The target is a peptidylprolyl isomerase.

Target sequence: MGVTKTTHQEGSGAIPKPGQTVTIEYTGYLKDTTQPDNKGKKFDSSVGRGDFITRIGVGQVIKGWDEGVTTMKVGEKATLDITSDYAYGERGFTGHIPPRADLIFDVELKHVE

Starting minibinder sequence: ESLREKVRKMSEEERREFVRDYVYLIGKYLRELGGVLREEAAEVIKRFLSKVFPDLTEEEKEEFVNAAFSLSPTEFFSAKGILELLEKLR

Co-folded model of the target and the binder:
């Protein structure tokens, strides 16, 4: 399965290709099916810190982002539901993300260049 | 010469190269291993630091590692996060 995108606001701009640089606003949660919208503990957010800028589709971010964000149009707001094998896997991320954690990200694709 | 002094002396081009190389290294680590274990990733980071700053002490390398792990998970892999880390070490 990997990543499932649910669009909340359609974009009208370009869809990023692998290797392009994207500008994203995001908030990430541990997936917790006992919570509203499956959103457990928030582990990361760009809100208040400035937008996240990265190359996409080239393995510089988790696989769920590489595959999910490259389906988004500029201007789109969406939720990415990411299985652990498309995130930080069996190892997790020490101090932040436990092993085998599925993740929920709210994302807005603001720019592609 | 201390870590902070070495970072302070870096030119903008050296900073850009450091950040590019770090981001590439950490991205490769994530792709190949599928996650981040602190002790393992710390060794990867320290080997990189030894190449860039050959005479860092273990304590100075740990200082850098501690700063890196204080970043959020997404910032840990980002040029922006590492640039901010370098600014704090200046």
């Amino acid at each position: 399965m990997g990543v499932t995108k649910t669009t909340h606001q359609e974009g009208s701009g370009a869809i990023p290709k692998p290797g392009q640089t994207v500008t994203i606003e995001y908030t990430g949660y541990l997936k917790d099916t006992t919570q509203p919208d499956n959103k457990g503990k928030k582990f990361d957010s760009s809100v208040g810190r400035g937008d996240f800028i990265t190359r996409i589709g080239v393995g510089q971010v988790i696989k769920g982002w590489d595959e999910g964000v490259t389906t988004m149009k500029v201007g789109e707001k969406a939720t990415l539901d990411i299985t652990s094998d498309y995130a930080y896997g069996e190892r997790g991320f020490t101090g932040h993300i436990p092993p085998r954690a599925d993740l929920i990200f709210d994302v807005e694709l603001k720019h592609v260049e | 010469e201390s870590l902070r002094e070495k970072v302070r002396k870096m030119s903008e081009e050296e900073r850009r190269e450091f950040v590019r190389d770090y981001v590439y290294l950490i991205g490769k680590y994530l792709r190949e291993l599928g996650g981040v274990l602190r002790e393992e990733a710390a060794e990867v980071i320290k080997r990189f630091l030894s190449k860039v700053f050959p005479d860092l002490t273990e304590e100075e390398k740990e200082e850098f590692v501690n700063a890196a792990f204080s970043l959020s998970p997404t910032e840990f892999f980002s040029a922006k996060g590492i640039l901010e880390l370098l600014e704090k070490l200046r």

All structures and binding effects here are computed rather than measured, so any of them may be mistaken.

## Mutant 1: Gly27Glu, Pro73Phe, Phe76Val

In the starting binder, Gly27 grazes target Gly59, Pro73 rests against target Asp44, Phe93, His96 and Ile97, and Phe76 lies against target Phe93. Replacing all three is strongly disfavored by the calculation, so the starting design remains the parent sequence, the one on which further substitutions are made.

No reliable complex emerges. A phenyl ring may be too large for the space that proline fills in helix 5, but the three effects cannot be separated.

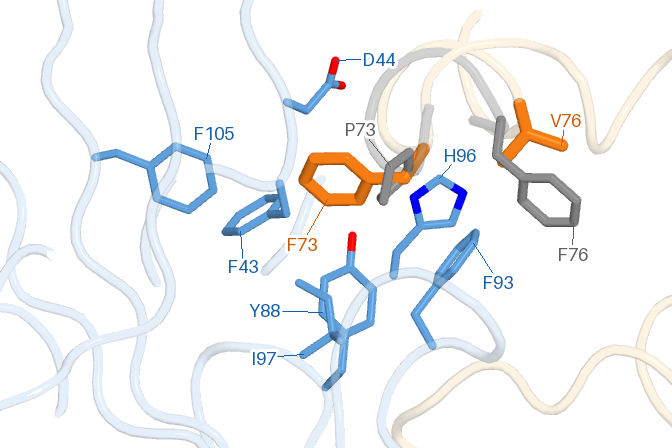
Pro73Phe and Phe76Val near target Asp44, Phe93, His96 and Ile97, with old side chains gray, new ones orange and target residues blue. Only one of the repeated predictions is pictured each time, with dashes for its possible hydrogen bonds; a bond that most other predictions lack is treated as absent in the text.

## Mutant 2: Ser72Asp

Binder Ser72, in the loop before helix 5, hydrogen-bonds to target Asp44. With aspartate here, predicted affinity is much lower, and the binder's placement becomes uncertain. The likely reason is that a hydroxyl can donate a hydrogen bond to a carboxylate, whereas a second carboxylate repels it.

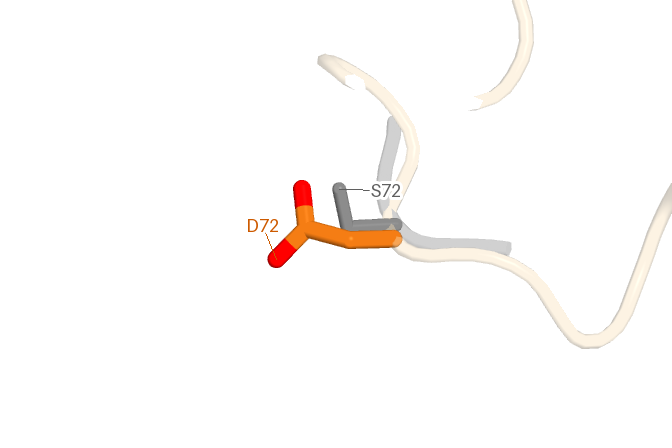
Ser72Asp, with the parent overlaid on the mutant's pose and no target residue near enough to draw.

## Mutant 3: Arg31Asn

Arg31, in binder helix 2, touches target Gly59 and hydrogen-bonds to its backbone. The predicted effect of asparagine is roughly neutral, and the parent keeps arginine. Asparagine makes the same contacts, which suggests that a shorter polar side chain suffices in this setting.

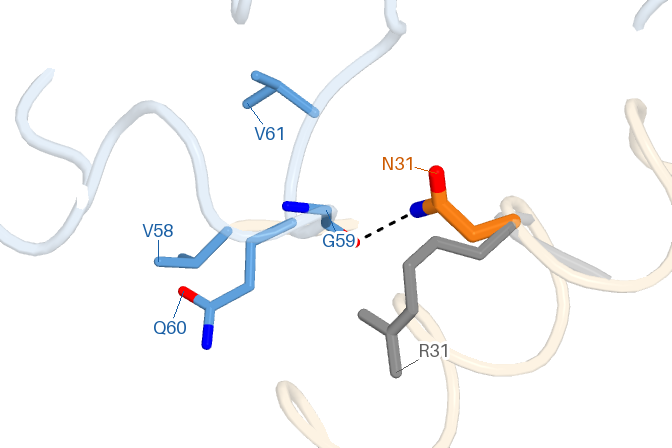
Arg31Asn beside target Val58, Gly59, Gln60 and Val61.

## Mutant 4: Val36Phe, Thr74Leu, Lys80Glu

Binder Val36 touches target Phe93 and bonds through its backbone to target Gly92 and Thr94. Thr74, in binder helix 5, sits against target Tyr26 and Phe52 and hydrogen-bonds to target Asp44 through both side chain and backbone. Binder Lys80 brushes target Arg49, Gly50 and Asp51. This mutant scores below the parent sequence.

The new Phe36 preserves valine's contacts, and Glu80 only skims target Ile53. Leu74 reaches further, adding target Val61, Trp65 and Phe105, but gives up the bonds to Asp44. Extra hydrophobic contact may not repay that polar loss, although the other substitutions could contribute.

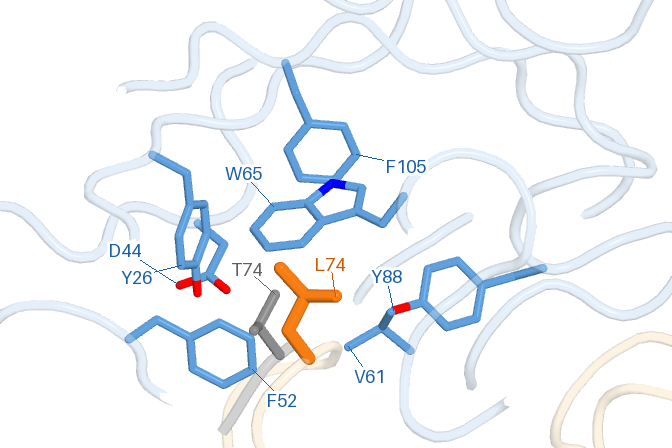
Thr74Leu among target Tyr26, Asp44, Phe52, Val61, Trp65 and Phe105.

## Mutant 5: Gly35Lys

Gly35 lies in the binder loop after helix 2, in light contact with target Tyr88, Arg91 and Gly92. The lysine mutant is predicted to bind far more weakly and has no dependable pose. Glycine allows backbone shapes that other residues resist, so the loop may need it. A positive charge near target Arg91 could also hurt.

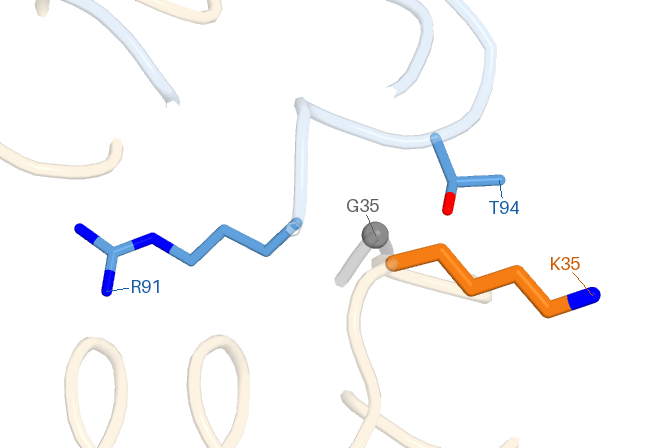
Gly35Lys with target Arg91 and Thr94, the parent overlaid on the mutant's pose.

## Mutant 6: Leu33Tyr, Glu40Asp, Thr74Lys

Binder Leu33 lies against target Arg91 and bonds to it through the backbone, while binder Glu40 forms a salt bridge with it. Binder Thr74 engages target Tyr26, Asp44 and Phe52. The predicted effect is strongly negative.

The structure is too uncertain to read. Aspartate may be too short for the salt bridge, and lysine may put a charge among aromatic rings, but neither is tested alone.

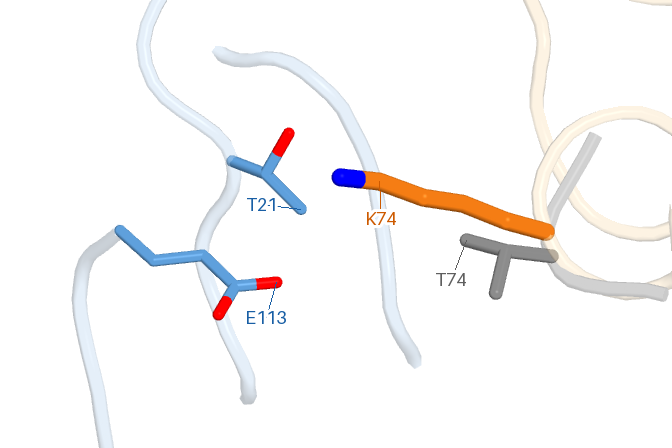
Thr74Lys with target Thr21 and Glu113, the parent overlaid on the mutant's pose.

## Mutant 7: Glu40Ala

Here only binder Glu40 changes, the helix 3 residue that pairs with target Arg91. The mutant scores far below the parent sequence and cannot be placed with confidence. Alanine has no charge to offer the arginine, so the salt bridge probably helps to anchor this part of the binder.

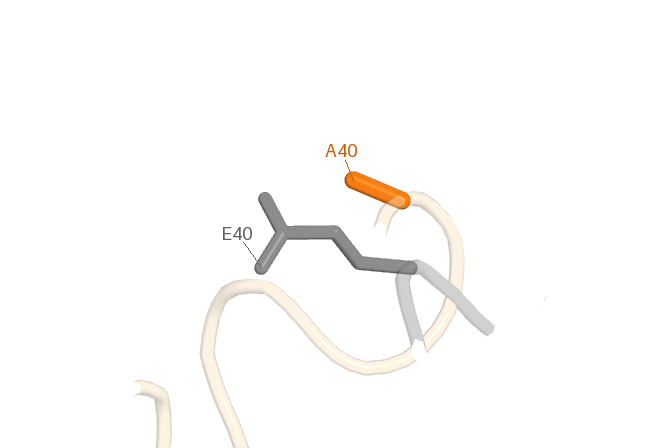
Glu40Ala, with the parent overlaid on the mutant's pose and no target residue within drawing range.

## Mutant 8: Leu33Arg

Leu33 ends binder helix 2, where it rests on target Arg91 and makes a backbone hydrogen bond to it. Arginine is favored by the calculation, and Leu33Arg enters the parent sequence.

Both interactions survive, although two positive charges now sit close together. Elsewhere, binder Leu30 gains contact with target Val61, and the backbone of binder Phe69 bonds to target His96. Arginine's long hydrocarbon stem may stand in for leucine, but the local contacts do not explain the gain.

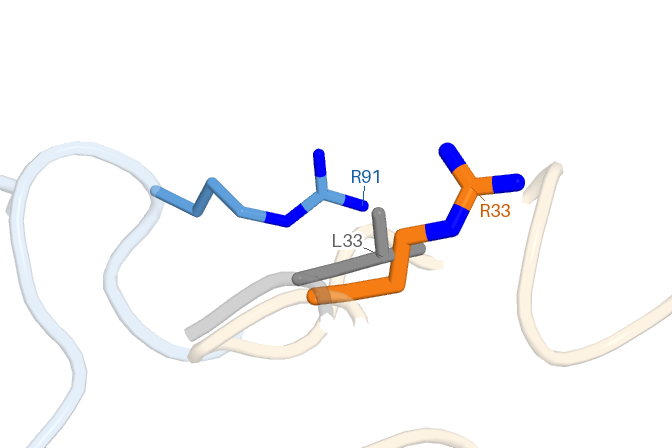
Leu33Arg beside target Arg91.

## Mutant 9: Phe77Ile

Phe77, in binder helix 5, meets the rings of target Tyr88 and Phe93. Predicted affinity is higher with isoleucine, and the substitution is carried forward.

Ile77 keeps target Tyr88 and trades Phe93 for Val61. Backbone hydrogen bonds appear from binder Gly34 to target Glu90 and Arg91, and from binder Pro73 to target Tyr88. The contacts gained in mutant 8 disappear, as does a bond from binder Ser72 to target Arg49. The smaller, branched side chain may let the binder settle more comfortably.

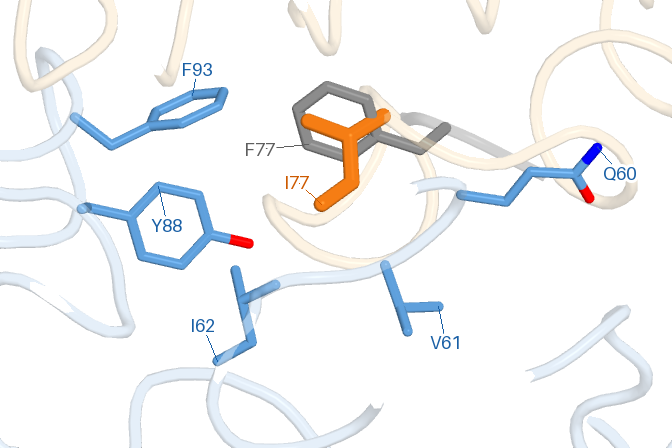
Phe77Ile among target Val61, Ile62, Tyr88 and Phe93.

## Mutant 10: Tyr22Phe, Leu30Gln, Phe76Met

In binder helix 2, Tyr22 has no lasting target contact and Leu30 touches target Tyr88. Binder Phe76 lies against target Phe93. This mutant is predicted to bind more tightly, and all three substitutions join the parent sequence.

Phe22 still makes no lasting contact, Gln30 only brushes the patch around target Val61 and Tyr88, and flexible Met76 stays on Phe93. Binder Arg31 gains contact with target Lys63. Backbone bonds form from binder Val23 to target Gln60 and from binder Leu71 to target His96, while those from binder Arg33 to target Arg91 and binder Gly34 to target Glu90 are lost. The benefit may come from this broad adjustment, and no single substitution can be credited.

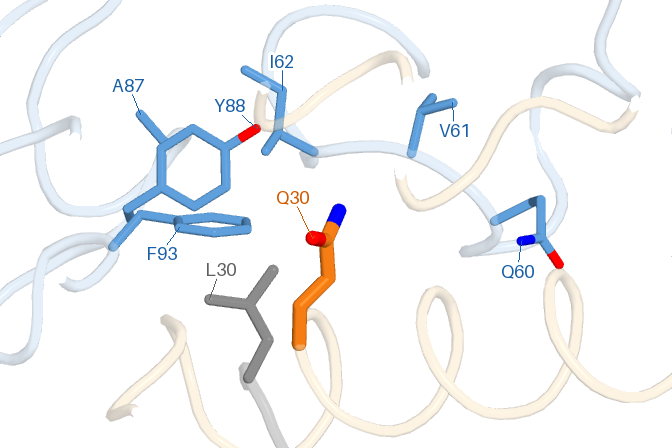
Leu30Gln near target Gln60, Val61, Ile62, Tyr88 and Phe93.

## Mutant 11: Ile77Phe

Binder Ile77 now sits against target Phe52 and Val61. Restoring phenylalanine is strongly disfavored by the calculation, so isoleucine stays.

The ring contacts target Phe93 instead, and packing is lost between binder Ser72 and target Asp44, and between binder Pro73 and target Phe43. Together with mutant 9, this suggests that a compact aliphatic group fits here, whereas a ring unsettles its neighbors.

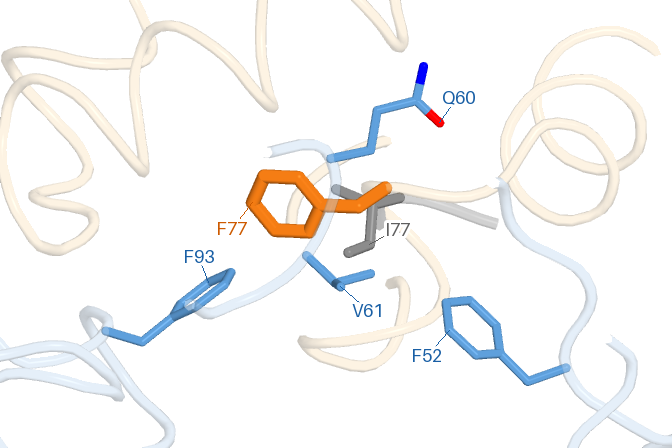
Ile77Phe with target Phe52, Gln60, Val61 and Phe93.

## Mutant 12: Tyr24Asn, Gly27Thr, Pro73Glu

Binder Tyr24 and Gly27 both graze target Gln60, and binder Pro73 nestles among target Phe43, Asp44, Phe93 and His96. Predicted affinity is much lower after these substitutions.

Asn24 remains peripheral and Thr27 presses on target Gln60, while binder Val23 and Arg31 lose hydrogen bonds. Glu73 exchanges target His96 for Tyr88 and brings its negative charge close to target Asp44. Repulsion is a plausible cause, though the disturbance along helix 2 may matter too.

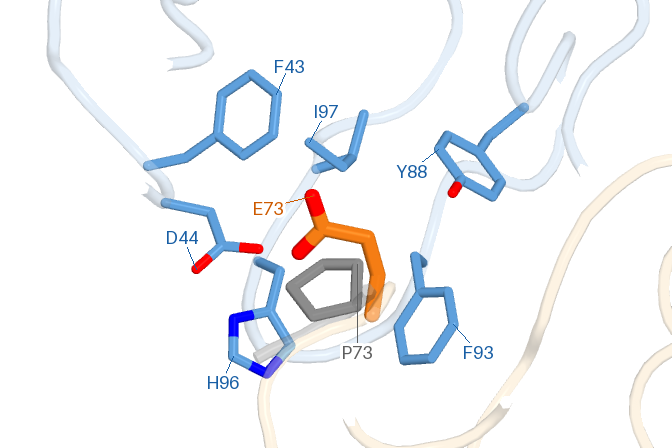
Pro73Glu among target Phe43, Asp44, Tyr88, Phe93 and His96.

## Mutant 13: Leu37Asp, Glu75Met, Lys80Glu

Binder Leu37 leans on target Arg91. Binder Glu75 forms a salt bridge with target Arg49, whose backbone accepts a hydrogen bond from binder Lys80. The combination scores far below the parent sequence, with no trustworthy pose. Methionine cannot keep the salt bridge, glutamate cannot replace lysine as a donor, and aspartate offers little nonpolar surface, so the hold on both target arginines may suffer.

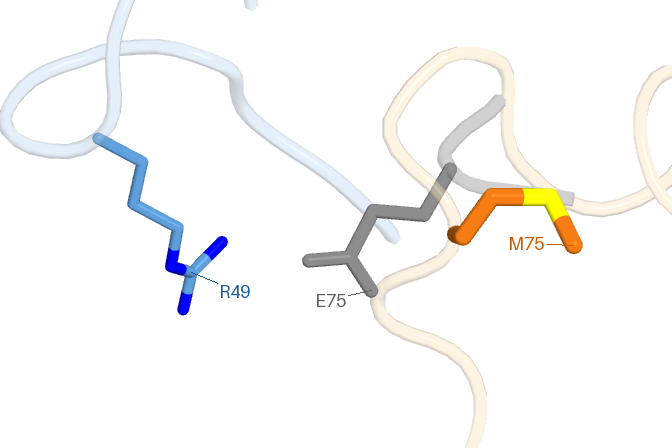
Glu75Met beside target Arg49.

## Mutant 14: Val23Ala, Arg31Leu, Met76Gln

The backbone of binder Val23 bonds to target Gln60, and binder Met76 touches target Phe93. Binder Arg31 by now contacts target Gly59 and Lys63, bonds to the backbone of target Val61 and pairs with target Asp66. The predicted effect is large and negative.

Ala23 loses steady contact, Leu31 retains only target Gly59, and Gln76 remains on target Phe93. Losing arginine's polar interactions is a likely contributor, although it is not isolated. Asparagine, tolerated at position 31 in an earlier parent, can still donate a side-chain hydrogen bond, which leucine cannot.

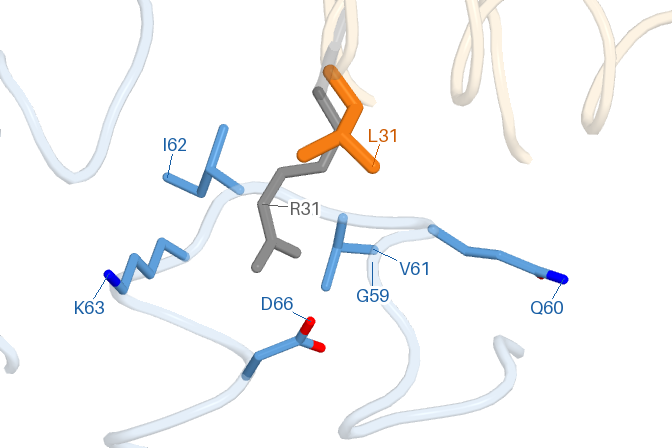
Arg31Leu near target Gly59, Val61, Lys63 and Asp66.

## Mutant 15: Tyr24His, Pro73Ser, Thr74Phe

Binder Tyr24 skims target Gln60, while binder Pro73 and Thr74 together engage target Asp44 and the surrounding aromatic rings. The mutant is predicted to bind much more weakly.

The binder shifts position. His24 stays marginal, Ser73 makes only glancing contacts, and Phe74 has no consistent partner. Serine probably supplies too little nonpolar surface, and phenylalanine, which lacks threonine's hydroxyl, may be too bulky.

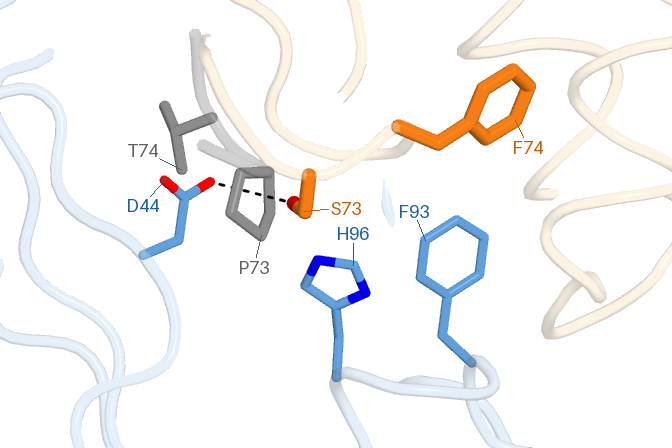
Thr74Phe and Pro73Ser with target Asp44, Phe93 and His96, the parent overlaid on the mutant's pose.

## Mutant 16: Tyr24Asn, Phe69Thr, Ile77Tyr

Binder Tyr24 lies at the edge of target Gln60, Phe69 in binder helix 4 touches target Phe93, and binder Ile77 meets target Phe52 and Val61. This set is heavily disfavored by the calculation, and no convincing complex results. Tyrosine may repeat the difficulty of a ring at position 77, and threonine may leave target Phe93 less covered.

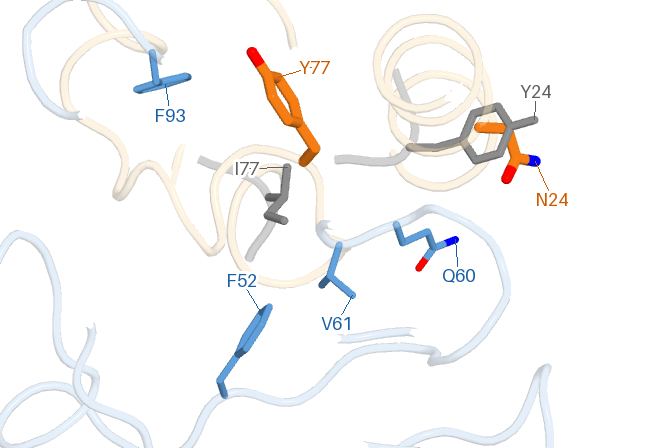
Ile77Tyr and Tyr24Asn with target Phe52, Gln60, Val61 and Phe93.

## Mutant 17: Ser78Trp

Ser78, just after binder helix 5, sits against target Phe52. With tryptophan, predicted affinity is far lower and the pose is unresolved. Although an aromatic neighbor can offer stacking, there is probably no room here for so large a ring.

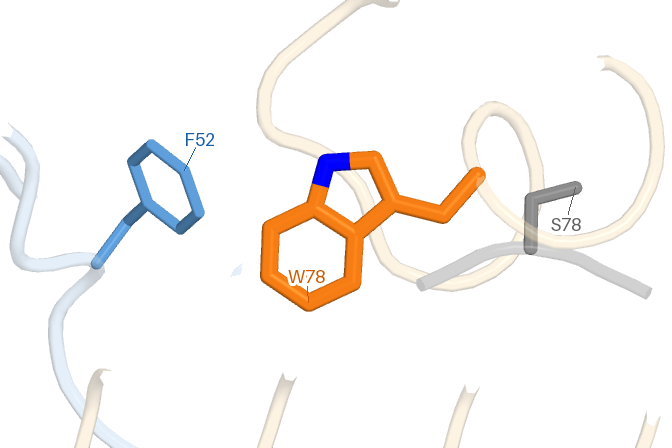
Ser78Trp with target Phe52, the parent overlaid on the mutant's pose.

## The resulting design

The best design is mutant 10, which scores far above the start and carries Tyr22Phe, Leu30Gln, Leu33Arg, Phe76Met and Phe77Ile. Its complex is predicted with confidence.

Final sequence: ESLREKVRKMSEEERREFVRDFVYLIGKYQRERGGVLREEAAEVIKRFLSKVFPDLTEEEKEEFVNAAFSLSPTEMISAKGILELLEKLR

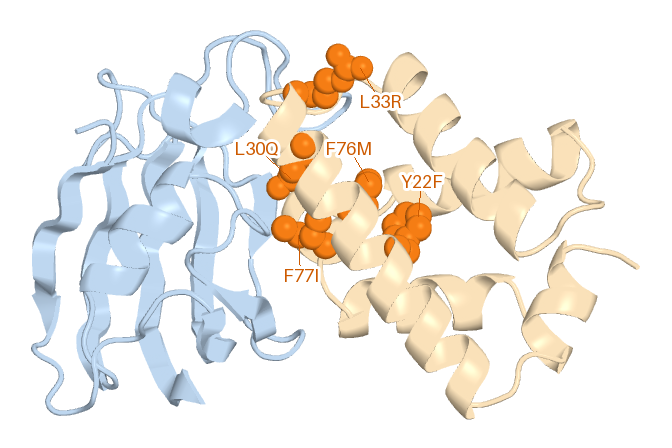
The final complex, with the target pale blue, the binder pale orange and side chains that differ from the start as orange spheres.

## What this target wants

Around binder helix 5, the predictions favor compact side chains: hydroxyls at Ser72 and Thr74 for target Asp44, Pro73 among the target's rings, Ile77 against target Phe52 and Val61, and a small residue at 78. Binder Val36, Phe69 and Met76 give target Phe93 nonpolar cover.

They also favor keeping complementary charges, with binder Glu40 facing target Arg91, binder Glu75 facing target Arg49 and binder Arg31 facing target Asp66. Only the first of these salt bridges is tested alone. Arginine is preferred to leucine at binder position 33, and glycine to lysine at 35, beside the backbone bonds to target Gly92 and Thr94.

Single substitutions argue against an acid at binder position 72 and against rings at 77 or 78. Combined substitutions suggest, less firmly, that replacing Pro73 or Thr74, or removing the polar group at position 31, also lowers predicted affinity.